# A nanobody interface with a Pseudomonas type III secretion effector

The target was a type III secretion effector protein from Pseudomonas.

Target sequence: MPAQAPDHRTGKSNEFLKGTPANKGSKPTDIFRDFYQLTEGNCVTISAIKAAMMRFGHNPYGIYKTIETTDTGYRIVMRDRFKLDITHDELAQAKAGANFGSDRPNDVLVNAQFLYAVSAKRAYLENNDGEANLSFAAAMRSLNDGEYPGQALRRLGLKDFVAPASLHDLLSGAIGTVTGGFHSMAVVDGFLDIYGNKQPLHYRDTNRYAAVGLKLL

Starting nanobody, numbered sequentially along the chain: QVQLQESGGGLVQAGGSLRLSCAASGRTSSLKAVGWFRQAPGKEREFVATVYLEIGIPVYADFVKGRFTLSRDNAKNMVYLQMNSLKPEDTAVYYCGAASRPGGAYNPNNYDYWGQGTQVTVSS

In silico complex, binder last:
């Protein structure tokens, strides 16, 4: 199907957001295949989103403090109290611009695209890298450069939930991210996410790339 | 366009070792991943191992369990699969595949180029 114009139905279609305030804590059943990085250099943002979804559930209502539907989109208050509005048009741009791969359509993918969009809007408002404030497209591009792993978790509003993680913490089941070889990857239940491929962290050929770790509390 | 050439297959006793090689030529700078699949008669092509070239991180199928090691020589555009502790069930034609984008390593449809295959036969 060709690309569509932004959906005119607000708050009812759930095109951009799957879930309700009542169902906040559902964890993805296969975070590795539900969505993954393709050709955009957004590994830091993807790994942060995967970690957040596994820690708090995939529903953005459980990751942010509050979400309010507005006539033109959504109003978000993050857990660090950062506030922003995002429009349906920005959400549509982010859906295309995130360029997430997936084995099949699923609600986790839709919600990951929502989280990416809100992170891009925060990058816009904070003028990430000095040029993100030029346009929403520029904000999305600012997430593709040499981001630090903690920046993506902070941009989700999770600053107070992040701590350094040892390899032992992660092998023991801590949920978080690792960085090695200039690539950021989610770690979930002792498994490393390599472009959506689930790999045991205890493999020696794999864990030597897990140099700097963060965990979600 | 990219051409892939496998070598190193053959007949080996159970418990033995073989080293498969995949030589890539052509417009190799566009490649993001190079990996190995295998196909036994009457079965679907099965993922074995892939390395993502930009980051050098390998991904292995569960059945490998440390028996196979994937390595590369970037200067020669070579990817190697060292196969140790071979079992009769490892008998298959082994194919080198290459992808111009990252994606699910396990899905052969994500690979744009394929070699002709090399036969590995493991006798009991």

All structures and binding effects described here were predicted by computer, and none was measured.

## The CDR3 loop

The first variant changed binder Arg101 to Tyr and underperformed its parent, the starting nanobody, in silico. Arg101 had only grazed target Thr39, and the tyrosine variant could not be placed reliably on the target. So faint an original contact did not explain the loss.

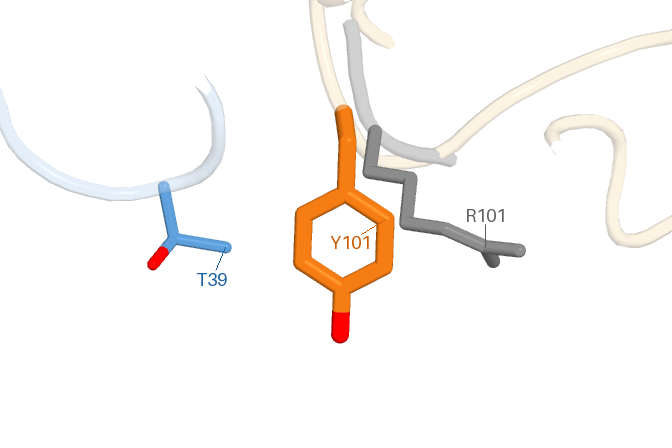
Binder Arg101 to Tyr, with the old side chain in gray, the new one in orange and target Thr39 in blue. Dashes in these pictures mark polar contacts in a single prediction; the discussion ignores those that don't recur across predictions.

Changing binder Pro102 to His left predicted binding about level, and the parent was kept. Proline had rested against target Leu38 and Tyr195. Histidine still lay against Tyr195 and formed hydrogen bonds to it and to the Leu38 backbone, while binder Tyr60 lost its hydrogen bond to target Asp205. The gains and losses may have cancelled.

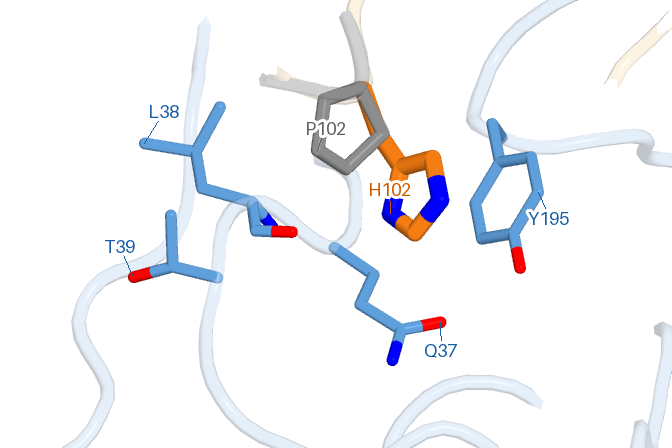
Binder Pro102 to His, beside target Gln37, Leu38, Thr39 and Tyr195.

The next replacement, binder Gly103 to Arg, was expected to hurt greatly. Glycine had made only glancing contact with target Tyr36, Tyr195 and Asn197, and arginine gave no dependable model of the complex. Glycine fits tight spaces and allows unusual backbone angles, either of which the loop may have needed here.

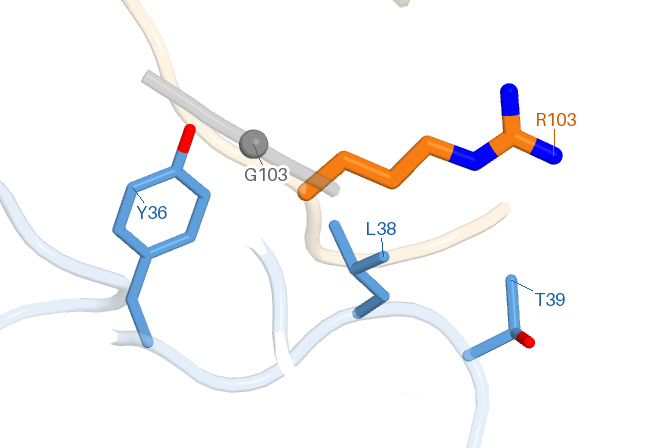
Binder Gly103 to Arg, with target Tyr36, Leu38 and Thr39.

## CDR2 and the surface around target Ile194

With binder Tyr52 changed to Asp, the nanobody underperformed in silico. The tyrosine had done two jobs, covering target Ile194 and Tyr195 while hydrogen bonding to Asn197. The variant's position on the target was uncertain, but a short, charged side chain was probably a poor substitute for a ring on this largely nonpolar patch.

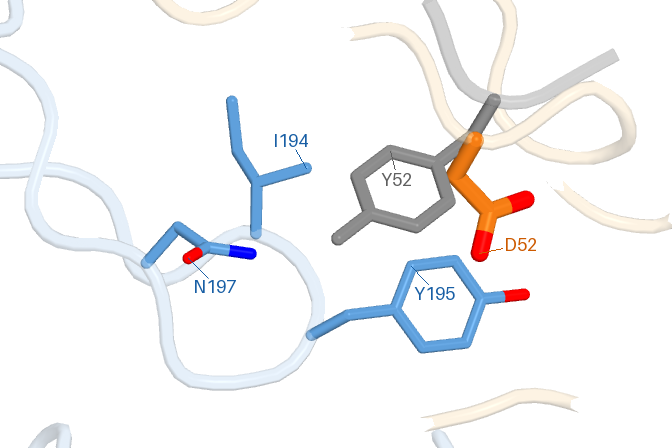
Binder Tyr52 to Asp, overlaid on the parent's pose, with target Ile194, Tyr195 and Asn197.

A variant taking binder Pro58 to Glu underperformed by a wide margin in silico. Proline had lightly brushed target Ile194, Gln199, Asp205, Thr206 and Tyr209, and no trustworthy bound arrangement emerged with glutamate. Those weak contacts hardly accounted for the drop. Losing proline's backbone restraint, or bringing a negative charge near Asp205, might have contributed.

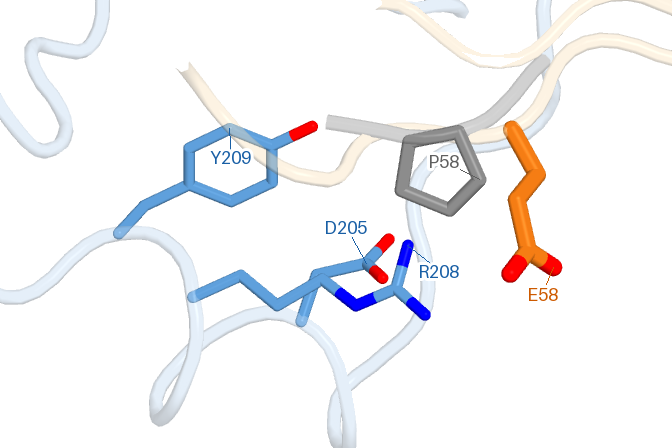
Binder Pro58 to Glu, near target Asp205, Arg208 and Tyr209.

## Hydrogen bonds to target Asn197 and Tyr209

In CDR3, changing binder Ala105 to Arg was expected to hurt severely. Alanine had used its backbone to hydrogen bond with target Asn197, whereas the variant's contacts could not be assigned with confidence. Arginine has the same backbone groups, so its bulk or charge was the likelier difficulty.

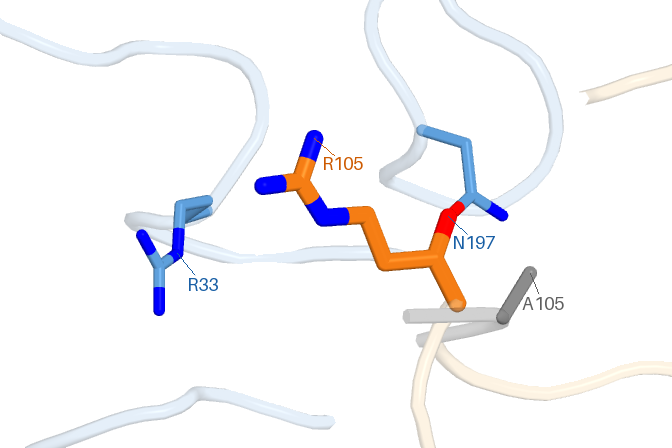
Binder Ala105 to Arg, with target Arg33 and Asn197.

The CDR2 replacement of binder Gly56 to Glu underperformed in silico. Gly56 had also bonded through its backbone, in this case to target Tyr209. The modelled variant had no well-defined placement, leaving only the inference that an added acidic side chain disturbed the loop's shape or approach.

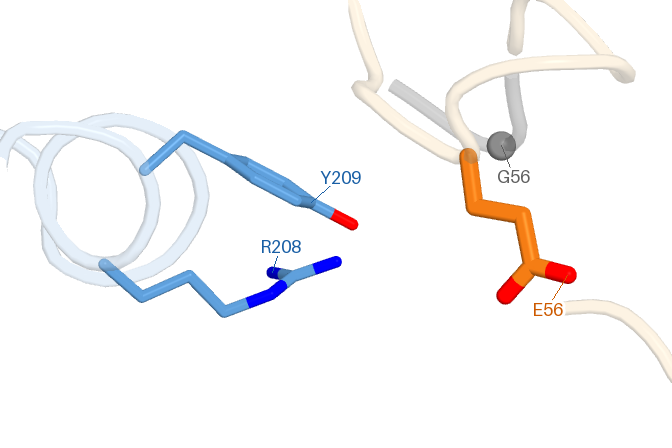
Binder Gly56 to Glu, beside target Arg208 and Tyr209.

When binder Tyr52 was changed to Ser, the variant underperformed heavily in silico. It yielded no reliable complex to compare with tyrosine's packing against target Ile194 and Tyr195 and its bond to Asn197. Serine retains a hydroxyl but has little reach or surface. Together with the aspartate result, this suggested that a small polar group could not stand in for the aromatic side chain.

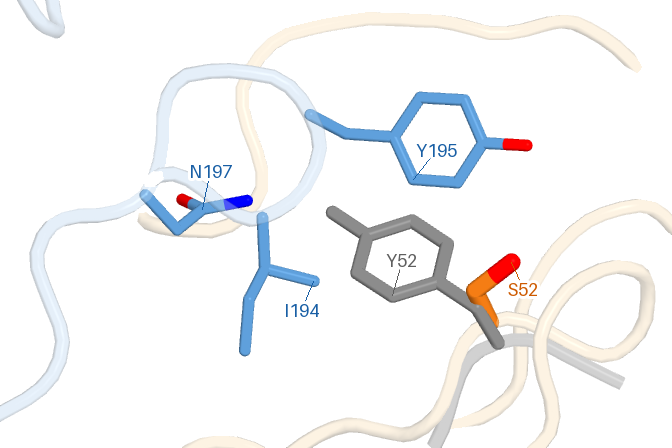
Binder Tyr52 to Ser, superimposed on the parent's pose, with target Ile194, Tyr195 and Asn197.

## CDR3 and the target loop around Leu38

Changing binder Pro102 to Leu gave a variant that far outperformed the parent in silico. Leucine preserved proline's contacts with target Leu38 and Tyr195 and also reached Gln37. Since histidine's hydrogen bonds had brought no net gain, a well-fitting nonpolar side chain appeared to suit this site better. The Leu102 variant became the parent.

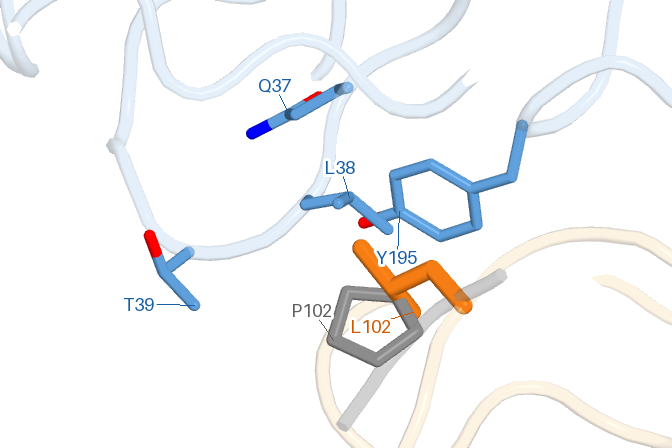
Binder Pro102 to Leu, among target Gln37, Leu38, Thr39 and Tyr195.

A further replacement there, binder Leu102 to Phe, was expected to hurt. Like leucine, phenylalanine touched target Gln37, Leu38 and Tyr195, and it added a hydrogen bond between its backbone and that of Leu38. Meanwhile, binder Tyr106 gained contact with target Arg33 and lost its hydrogen bond to Gln199. The larger, flat ring may have altered how the loop sat, and leucine was retained.

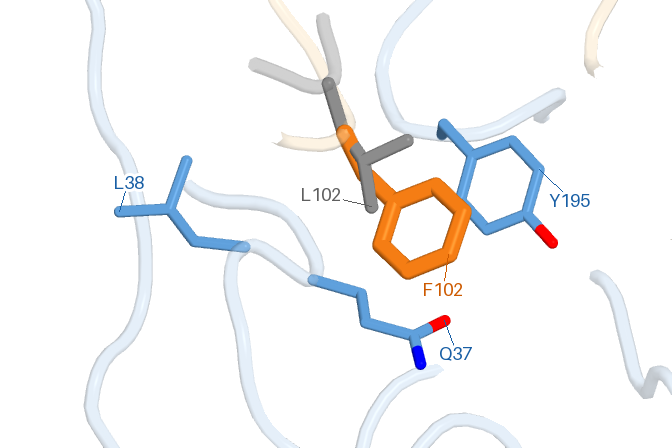
Binder Leu102 to Phe, with target Gln37, Leu38 and Tyr195.

Trimming binder Arg101 to Ala made little difference in silico, so the parent stayed as it was. In this Leu102 parent, arginine formed a hydrogen bond to target Tyr36, while alanine made no consistent contact. That bond therefore seemed to contribute little overall.

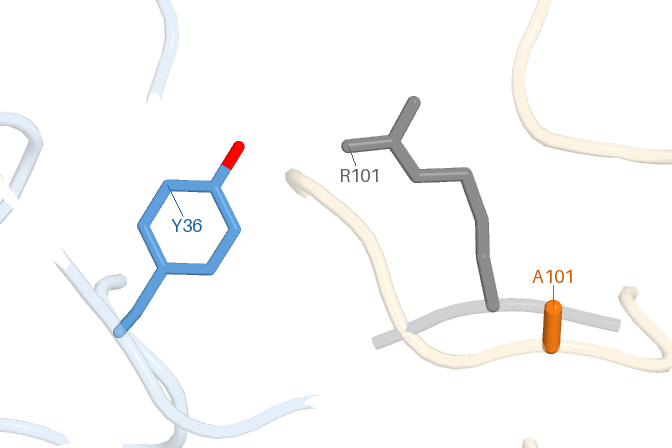
Binder Arg101 to Ala, near target Tyr36.

Binder Arg101 to Tyr, now made alongside Leu102, again underperformed in silico. The bond to target Tyr36 disappeared, and the new ring found no lasting partner on the target. Alanine had shed the same bond without evident cost, which pointed to tyrosine's own shape, although the contacts did not reveal how it interfered.

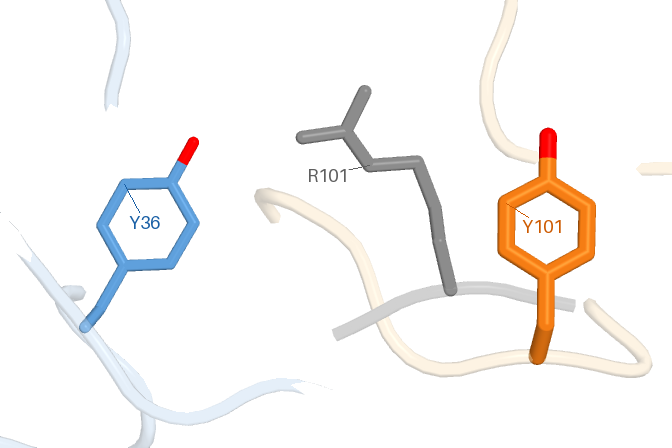
Binder Arg101 to Tyr, shown with target Tyr36.

## The surfaces flanking target Tyr195

Back in CDR2, changing binder Ile55 to Met was expected to hurt. Isoleucine had nestled against target His183 and Tyr195, whereas methionine kept His183 but exchanged Tyr195 for Phe182. Binder Tyr106 also picked up a contact with target Arg33. Both isoleucine and methionine are hydrophobic, so the difference may have come from the lost Tyr195 contact or methionine's greater flexibility.

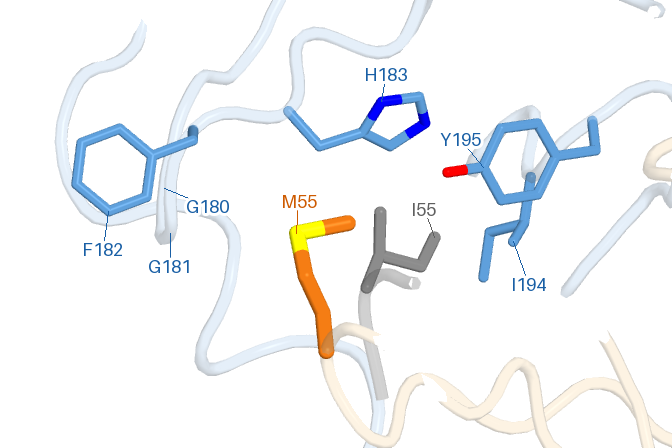
Binder Ile55 to Met, with target residues including Phe182, His183, Ile194 and Tyr195.

The CDR3 variant that took binder Gly104 to Arg outperformed the parent in silico and was carried forward. Glycine had merely skimmed target Tyr195 and Asn197. Arginine lay against target Arg33, Tyr36, Asp103 and Gly196, forming a salt bridge with Asp103 and a hydrogen bond to the Gly196 backbone. Elsewhere, binder Pro58 settled against target Tyr209, and binder Tyr106 lost its bond to target Gln199. The new interactions apparently outweighed both that loss and the nearby positive charge of target Arg33.

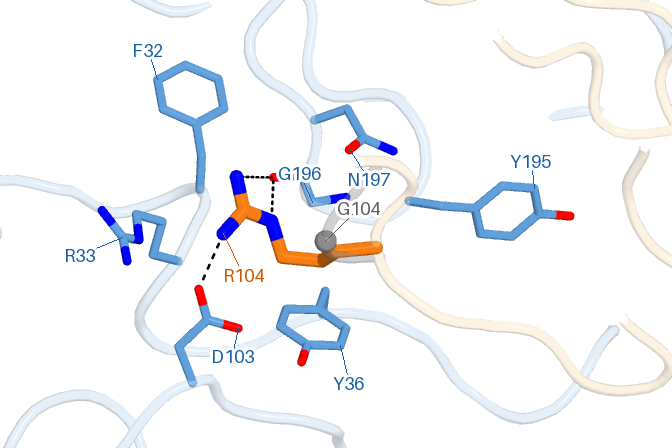
Binder Gly104 to Arg, with target residues including Arg33, Tyr36, Asp103 and Gly196.

## The interface as a whole

The best design combined two replacements, Pro102 to Leu and Gly104 to Arg. It far outperformed the starting nanobody in silico, and its interface was predicted with confidence.

Final sequence: QVQLQESGGGLVQAGGSLRLSCAASGRTSSLKAVGWFRQAPGKEREFVATVYLEIGIPVYADFVKGRFTLSRDNAKNMVYLQMNSLKPEDTAVYYCGAASRLGRAYNPNNYDYWGQGTQVTVSS

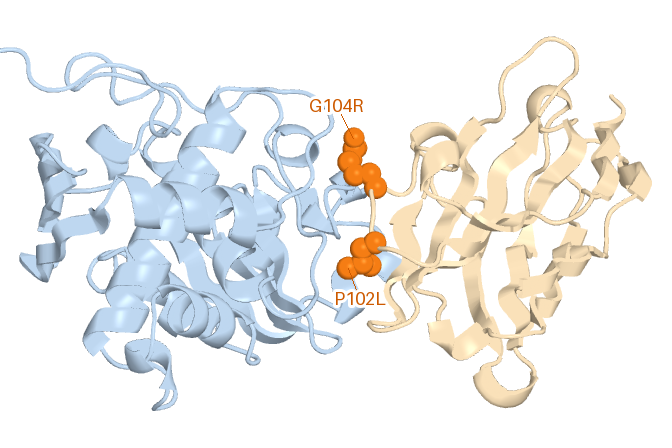
The final complex, with the target in pale blue, the binder in pale orange and the side chains that differ from the start as orange spheres.

The predictions favored a binder that covered target Ile194, Tyr195 and their neighbors with aromatic and branched hydrophobic side chains. In CDR2, that meant tyrosine at position 52 and isoleucine at 55. Binder Ile57 and Val59 extended this packing, and framework Tyr60 bonded to target Gln199 and Asp205, though these three positions were never varied. In CDR3, the predictions favored a branched aliphatic residue at 102, against target Leu38 and Tyr195, and a long, positively charged one at 104, within reach of target Asp103.

The choices they disfavored in the binder were small polar residues at 52, methionine at 55, glutamate in place of Gly56 or Pro58, tyrosine at 101, and phenylalanine in place of Leu102. Arginine's predicted benefit depended on its exact position: it was favored at 104, where it had an acidic partner, while the flanking Gly103 and Ala105 were better left small.